# Side-chain edits in a minibinder against an Acidobacteriota thioredoxin family protein

The target is a thioredoxin family protein from an Acidobacteriota bacterium.

Target sequence: MVMEHRGKATRGILLTIVCGLAMASSMRAAASQPIYDEHADAQQQIAEAISKASKTGRNIVLIFGANWCPDCHALDAYMHKPELARVIEQNYVVVKVDVGRFDKNLDIGKKYGVPINKGIPAIAVLDPHGKLLYAQNQGQFANARAMPYQDFAEFFARWKPKR

Starting binder: DIIKIFEIKIKNIKTDEDAYNFSEFAHEVFQNVNLTEKQFLEIYELLEKYAKEEPEQKGIYNFFILHVERYAKKKGFKKLLKYIKQ

The two are predicted to dock like this:
């Protein structure tokens, strides 16, 4: 309830129920906020990410998904928790690849061996030169809403650049 | 009748908001309502029907079929899983 929720809970019995309703409203508002840029040139973003990654010794994480996908929003929320966000910032260049209604950027998924049709969000990890290190191939993250935060923290810790 | 509700919602998936809201609805039902294997089969068949009738949205319906499959696995619906896999 810390994040800029305007709802100072100043309401009586309705406020107890409104805490639940405000959370539902906040979830709806968060769900309406885009986390994928539907207008981005994903090929150009990946080329820029490779350049940045090679200069900083970071890996690249490609996250295939869509704004209409609640599991994609759940993954994004976990990635913004302070501990995981710090690991990601230090070790990865993130590219969010919009798949629309499974009608955009499917060729990118194919190139990196990510069968987007087996579920989203879908993840690939590249080394700093754009070489594939890991591709999700069985929809392992497509139920992100039901997965514990620790699973994602362990994944990003595992695929950090080699040292 | 929960299947009738699913049919109405599936039929009316037109926008990104509709798809998001359906996904949330289905998630809540699959998590919290003890649906039978027959009811899961009926939901699967509805999704398959609309995937055929609206081929431009086939990807959306196939995505939801994957969710039915995942919950069927969690619930141990072996007959349904064989039917889906062929």
């Amino acid at each position: 309830m810390v994040m800029e929720h305007r709802g100072k809970a100043t309401r009586g019995i309705l406020l107890t129920i409104v805490c639940g309703l405000a959370m539902a409203s906040s979830m709806r508002a968060a769900a309406s906020q885009p986390i994928y840029d539907e207008h981005a040139d994903a090929q150009q973003q990946i080329a820029e990410a490779i350049s940045k990654a090679s200069k900083t010794g970071r890996n690249i994480v490609l996250i295939f998904g869509a704004n209409w996908c609640p599991d994609c929003h759940a993954l994004d929320a976990y990635m913004h928790k302070p501990e995981l966000a710090r690991v990601i910032e230090q070790n990865y260049v993130v590219v969010k690849v919009d798949v629309g209604r499974f009608d955009k950027n499917l060729d990118i998924g194919k190139k990196y061996g990510v069968p987007i049709n087996k579920g989203i969000p879908a993840i690939a990890v590249l080394d700093p030169h754009g070489k594939l290190l890991y591709a999700q191939n069985q929809g392992q993250f497509a139920n992100a809403r039901a997965m514990p935060y620790q699973d994602f923290a362990e994944f990003f810790a595992r695929w950090k650049p080699k040292r | 009748d929960i299947i009738k509700i699913f049919e109405i919602k599936i039929k009316n998936i037109k926008t990104d908001e509709d798809a998001y809201n359906f996904s949330e609805f289905a998630h809540e039902v699959f998590q919290n309502v003890n649906l039978t294997e027959k009811q899961f089969l009926e939901i699967y068949e509805l999704l398959e029907k609309y995937a055929k009738e609206e081929p431009e949205q086939k990807g959306i319906y196939n995505f939801f079929i994957l969710h039915v499959e995942r919950y069927a696995k969690k619930k141990g619906f072996k007959k349904l899983l064989k039917y889906i896999k062929q």

Nothing here was measured in the lab: the structures are predicted, and each effect is judged from the modelled interface.

## Round 1

K14R+L66E leaves predicted binding about level with the template, the best design so far and at this point the starting binder. Binder loop position 14 hydrogen-bonds to target R101 through its backbone, which arginine does as well as lysine. In binder helix 4, L66 rests against target K118, whereas E66 only grazes N117 and K118. Binder Y20 also loses contact with target A31. These contacts appear dispensable, and neither edit is kept.

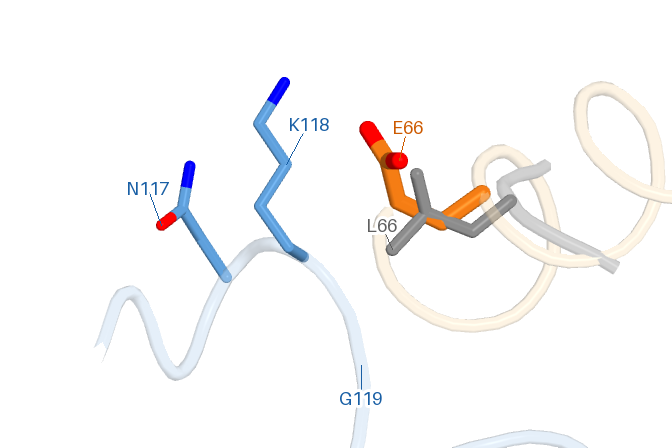
L66E beside target N117, K118 and G119, with the old side chain in gray, the new one in orange and target residues in blue. Throughout, dashed lines are the polar contacts of just the one model drawn; the discussion ignores those that don't recur across predictions.

## Round 2

D16A+H27F is a poorer predicted binder than the template. In binder helix 2, D16 lies against target W68 and forms a salt bridge with R101, despite the like charge of nearby E38. Alanine loses the bridge and hardly reaches W68. Further along the helix, F27 leans on target R145 as H27 does. Position 16 is thus the likelier cause, although the pair does not isolate it.

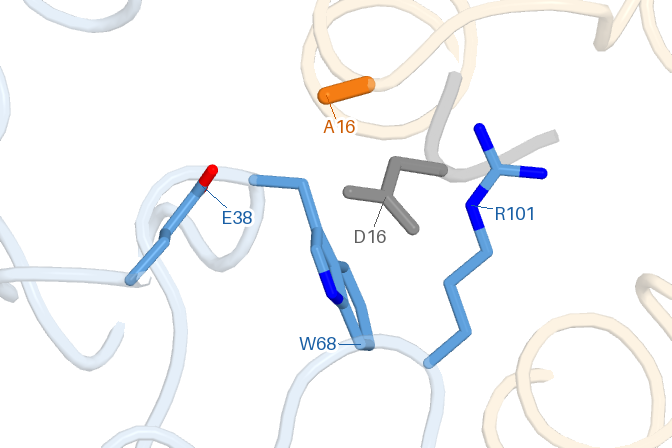
D16A with target E38, W68 and R101.

## Round 3

G59I is predicted to impair binding severely. Binder G59, in helix 4, makes only glancing contact with target R101 and F102. The variant cannot be placed reliably on the target, so its contacts are unknown. A plausible inference is that glycine allows a close approach that a bulky, branched side chain obstructs.

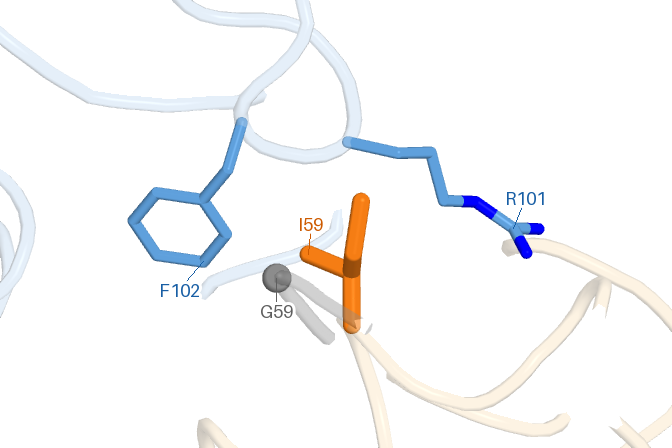
G59I near target R101 and F102.

## Round 4

With F63Y, predicted binding is essentially unchanged. Binder F63, in helix 4, nestles against target W68, F102 and I120. Tyrosine preserves this packing and adds a hydrogen bond to target D71, which also gains one from binder H67. The new bonds bring no evident benefit, perhaps because they replace bonds to water, and the edit is not retained.

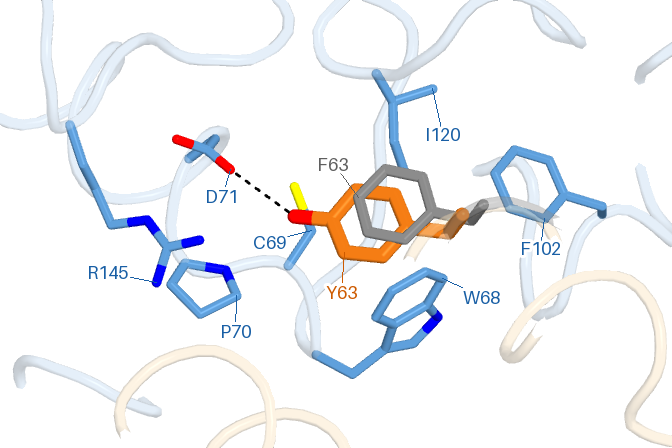
F63Y among target W68, P70, D71, F102 and I120.

## Round 5

H27D+I60N gives a much poorer predicted binder, with no dependable docking arrangement. In the template, binder H27 lies against target R145, and I60 in helix 4 contacts target W68 and R101. Aspartate could complement arginine's charge but lacks a ring to lay against it, while asparagine puts a polar amide beside the tryptophan. Either change could be responsible.

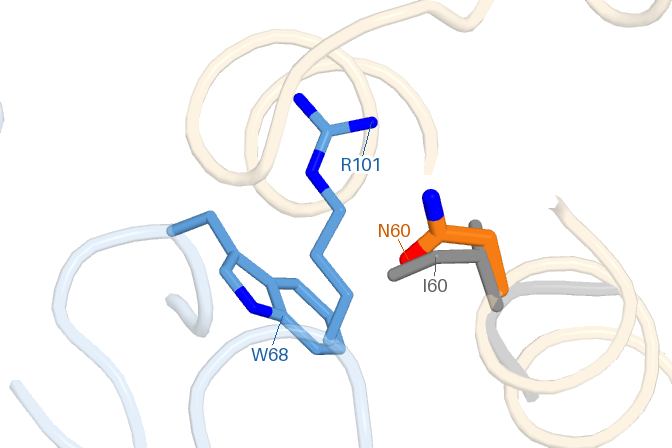
I60N laid onto the template's pose, beside target W68 and R101.

## Round 6

E24R is predicted to impair binding strongly. Binder E24, in helix 2, touches target P70 and forms a salt bridge with R145. The model finds no convincing placement for the variant. Charge reversal probably explains the loss, since it replaces an attractive pair with two neighbouring positive groups.

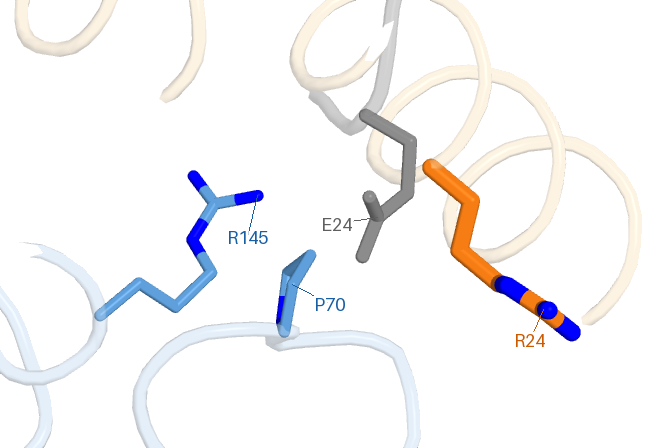
E24R with target P70 and R145.

## Round 7

D16S makes the design a poorer predicted binder. Serine maintains the binder's contact with target W68 and removes the like-charge pairing with E38, but gives up the salt bridge to R101. This single edit suggests that the attraction to R101 outweighs any repulsion from E38.

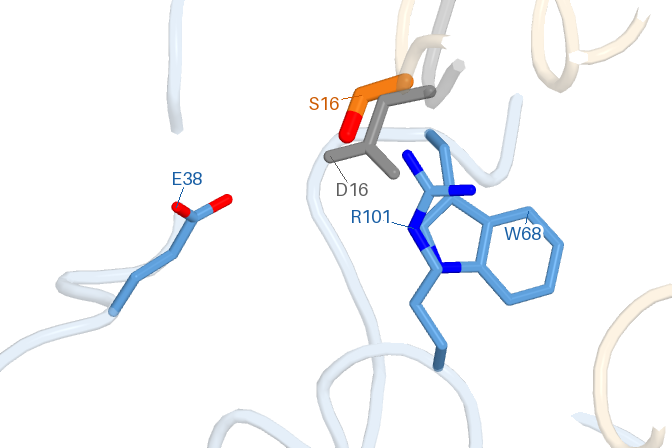
D16S beside target E38, W68 and R101.

## Round 8

D16I is predicted to impair binding. The variant's position on the target is too uncertain to assign contacts. Isoleucine offers nonpolar surface to target W68 but, like alanine and serine, cannot pair with the charge of R101. All three replacements are consistent with a need for an acid at binder position 16.

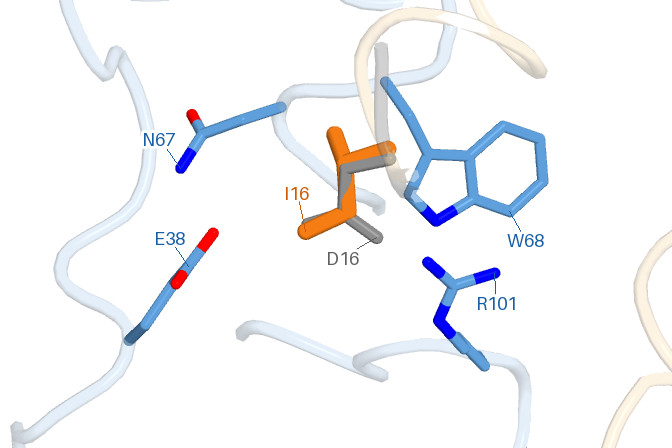
D16I with target E38, N67, W68 and R101.

## Round 9

T15R has no appreciable effect on predicted binding. Binder T15, in the loop before helix 2, hydrogen-bonds to target R101 through its backbone, whereas R15 merely brushes that residue. This bond seems less important than the neighbouring salt bridge. The template stays as it is.

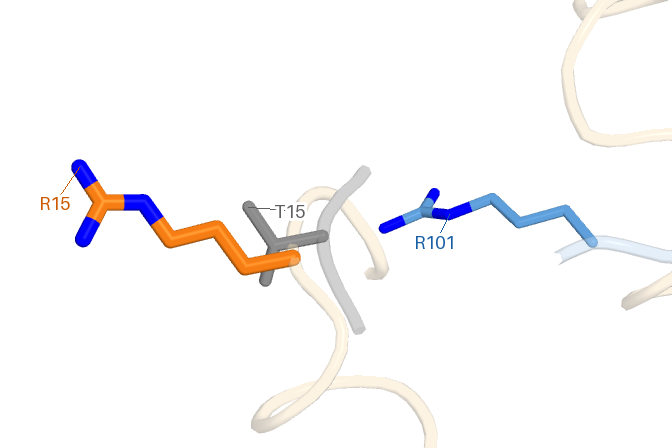
T15R next to target R101.

## Round 10

Y20D+F63N is a far poorer predicted binder. In the template, binder Y20 in helix 2 covers target A31, W68, C69 and P70, while F63 meets W68, F102 and I120. The variant has no well-defined bound arrangement. Exchanging both rings for short polar groups probably strips away much of the packing around W68, but the share of each edit is unknown.

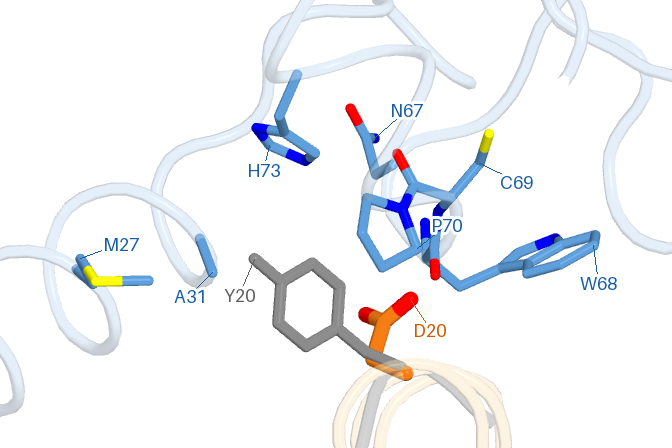
Y20D laid onto the template's pose, with target A31, W68, C69, P70 and H73.

## Round 11

For T15Q+Y20V, the prediction is sharply impaired binding, and no trustworthy complex emerges. Because binder position 15 tolerates arginine, suspicion falls on position 20, though glutamine is not tested alone. Valine is nonpolar but may be too short to cover target W68, C69 and P70 as the tyrosine ring does.

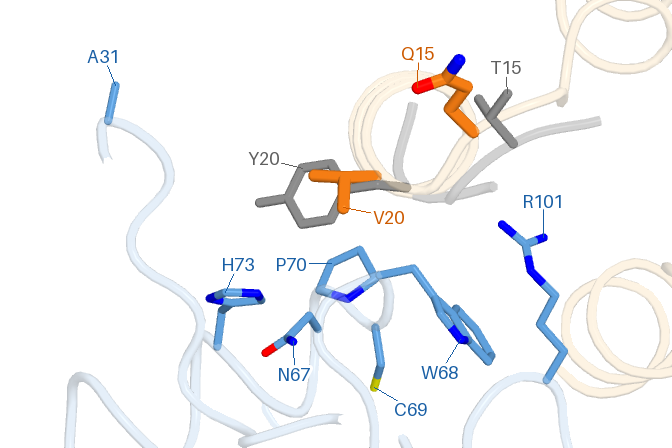
Y20V and T15Q with target W68, C69, P70 and R101.

## Round 12

R70E+Y71M, in binder helix 4, is predicted to impair binding. Binder R70 donates a hydrogen bond to the backbone of target K118, and binder Y71 skims target N143. Neither replacement holds a persistent contact. Glutamate's inability to donate that bond may contribute, but the two edits are not separated.

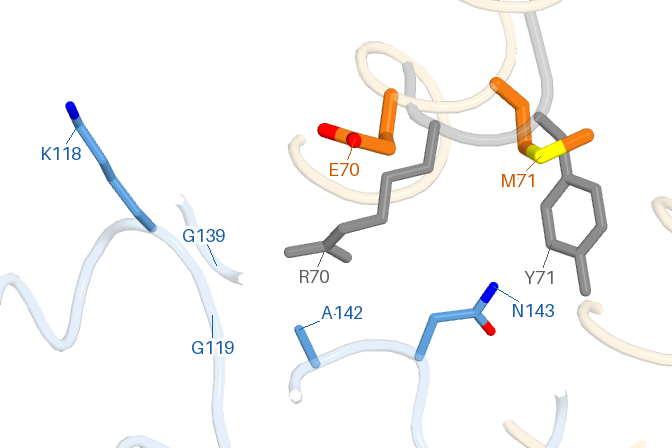
R70E and Y71M near target K118, G119, A142 and N143.

## Round 13

T15Y+I60E yields a much poorer predicted binder, whose placement is unresolved. Binder I60 normally sits against target W68 and R101. Glutamate might pair with the arginine, but it also brings a charge up to the tryptophan's nonpolar surface. Together with round 5, this suggests a hydrophobic preference at position 60, although both tests include a second edit, here a bulky ring in the binder's loop.

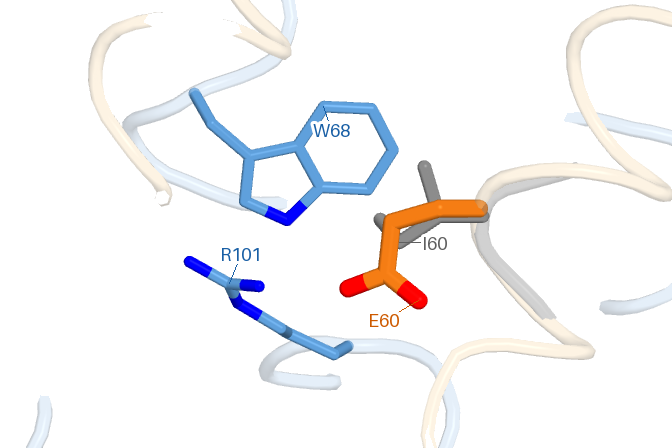
I60E laid onto the template's pose, beside target W68 and R101.

## Round 14

Y20F+Q57F is predicted to improve binding greatly. Binder F20 keeps the contacts with target W68, C69 and P70 and trades A31 for H73. At binder loop position 57, a hydrogen bond to target R101 gives way to phenylalanine packing, and adjacent binder E56 gains both packing and a salt bridge with R101. The binder loses the K14 backbone bond to R101 and the A19 contact with W68.

Arginine accommodates both aromatic rings and acids, so its new surroundings may explain the gain, as may a better fit of the ring at position 20. Neither edit can be credited alone. Both are carried into the new template.

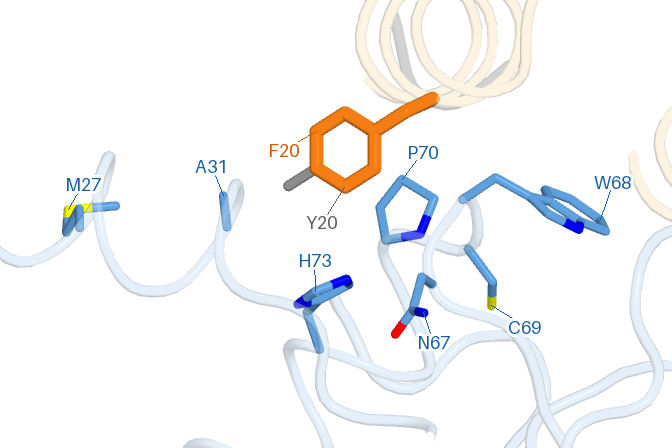
Y20F with target A31, W68, C69, P70 and H73.

## Round 15

F63H is a better predicted binder than the updated template. Histidine keeps the ring's contacts with target W68, F102, G119 and I120. Elsewhere, binder H67 gains a hydrogen bond to target D71, and binder R70 settles against target A142. A smaller, more polar ring may let helix 4 seat more favorably. The H67 bond also appears with F63Y, without benefit on the earlier template, so it is not a sufficient explanation. F63H joins the template.

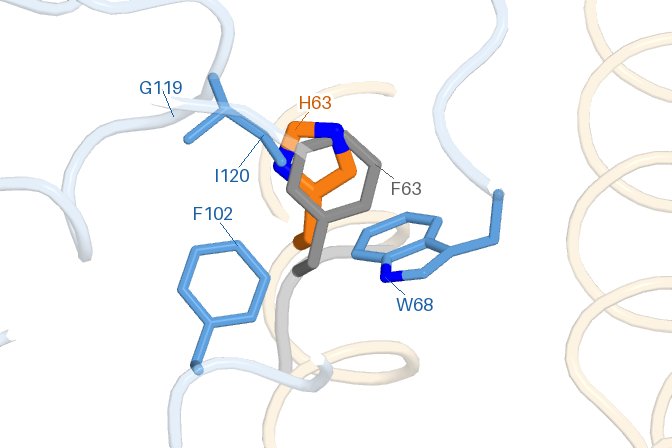
F63H among target W68, F102, G119 and I120.

## Round 16

N34D leaves predicted binding about the same. Neither asparagine nor aspartate at this binder loop position has a lasting target contact, so the added charge presumably has little to act on. The edit is not adopted.

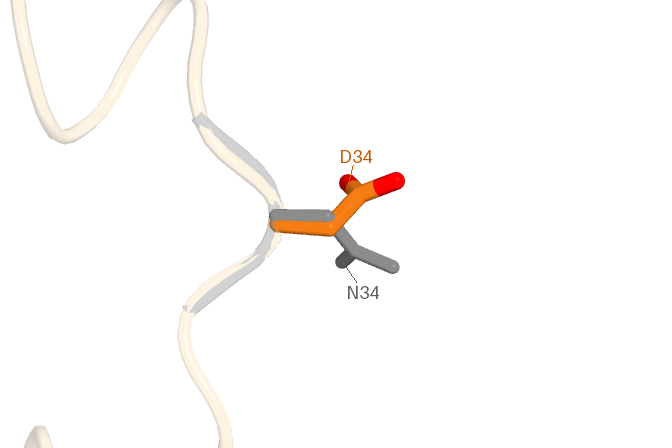
N34D with the old binder laid onto the new pose and no target residue close enough to draw.

## Round 17

Predicted binding is little changed by I5V+N21E. Binder positions 5, in helix 1, and 21, in helix 2, make no consistent contact with the target before or after the edits, which probably explains their tolerance. Neither edit is kept.

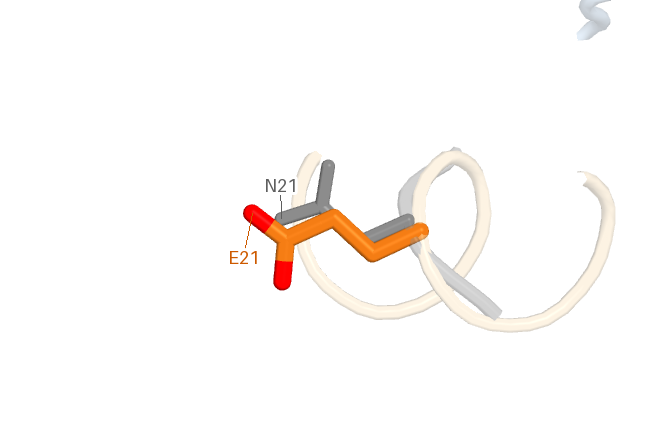
N21E, with no target residue close enough to draw.

## Final design and target preferences

The best design carries Y20F+Q57F+F63H. It is a far better predicted binder than the starting sequence, and its interface is modelled with confidence.

Final binder: DIIKIFEIKIKNIKTDEDAFNFSEFAHEVFQNVNLTEKQFLEIYELLEKYAKEEPEFKGIYNHFILHVERYAKKKGFKKLLKYIKQ

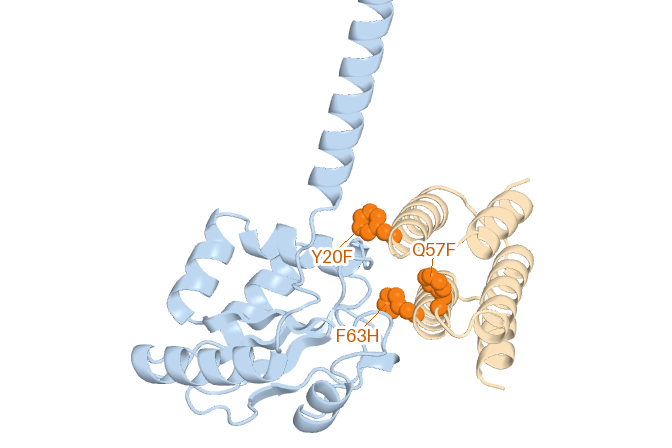
The whole final complex, with the target in pale blue, the binder in pale orange and side chains that differ from the start as orange spheres.

The predictions favor rings and nonpolar side chains around target W68, P70, F102 and I120. In the binder, this means an aromatic at position 20, isoleucine at 60 and a ring at 63, where histidine outperforms phenylalanine. The evidence for 20 and 60 comes only from paired edits.

They also favor acids facing the target's arginines: binder D16 for R101, and E24 for R145. Binder E56 and F57 further enclose R101, while S23 hydrogen-bonds to R145 and H27 rests against it. Binder H67 bonds to target D71, and binder R70 contacts target A142 and N143.

The models disfavor removing the charge at binder position 16, reversing it at 24, or replacing G59 with a bulky residue. Paired edits also caution against short or polar non-aromatic side chains at 20, 60 and 63, and against replacing R70 and Y71 together. The changes tried at 5, 14, 21, 34 and 66, and arginine at 15, make little predicted difference.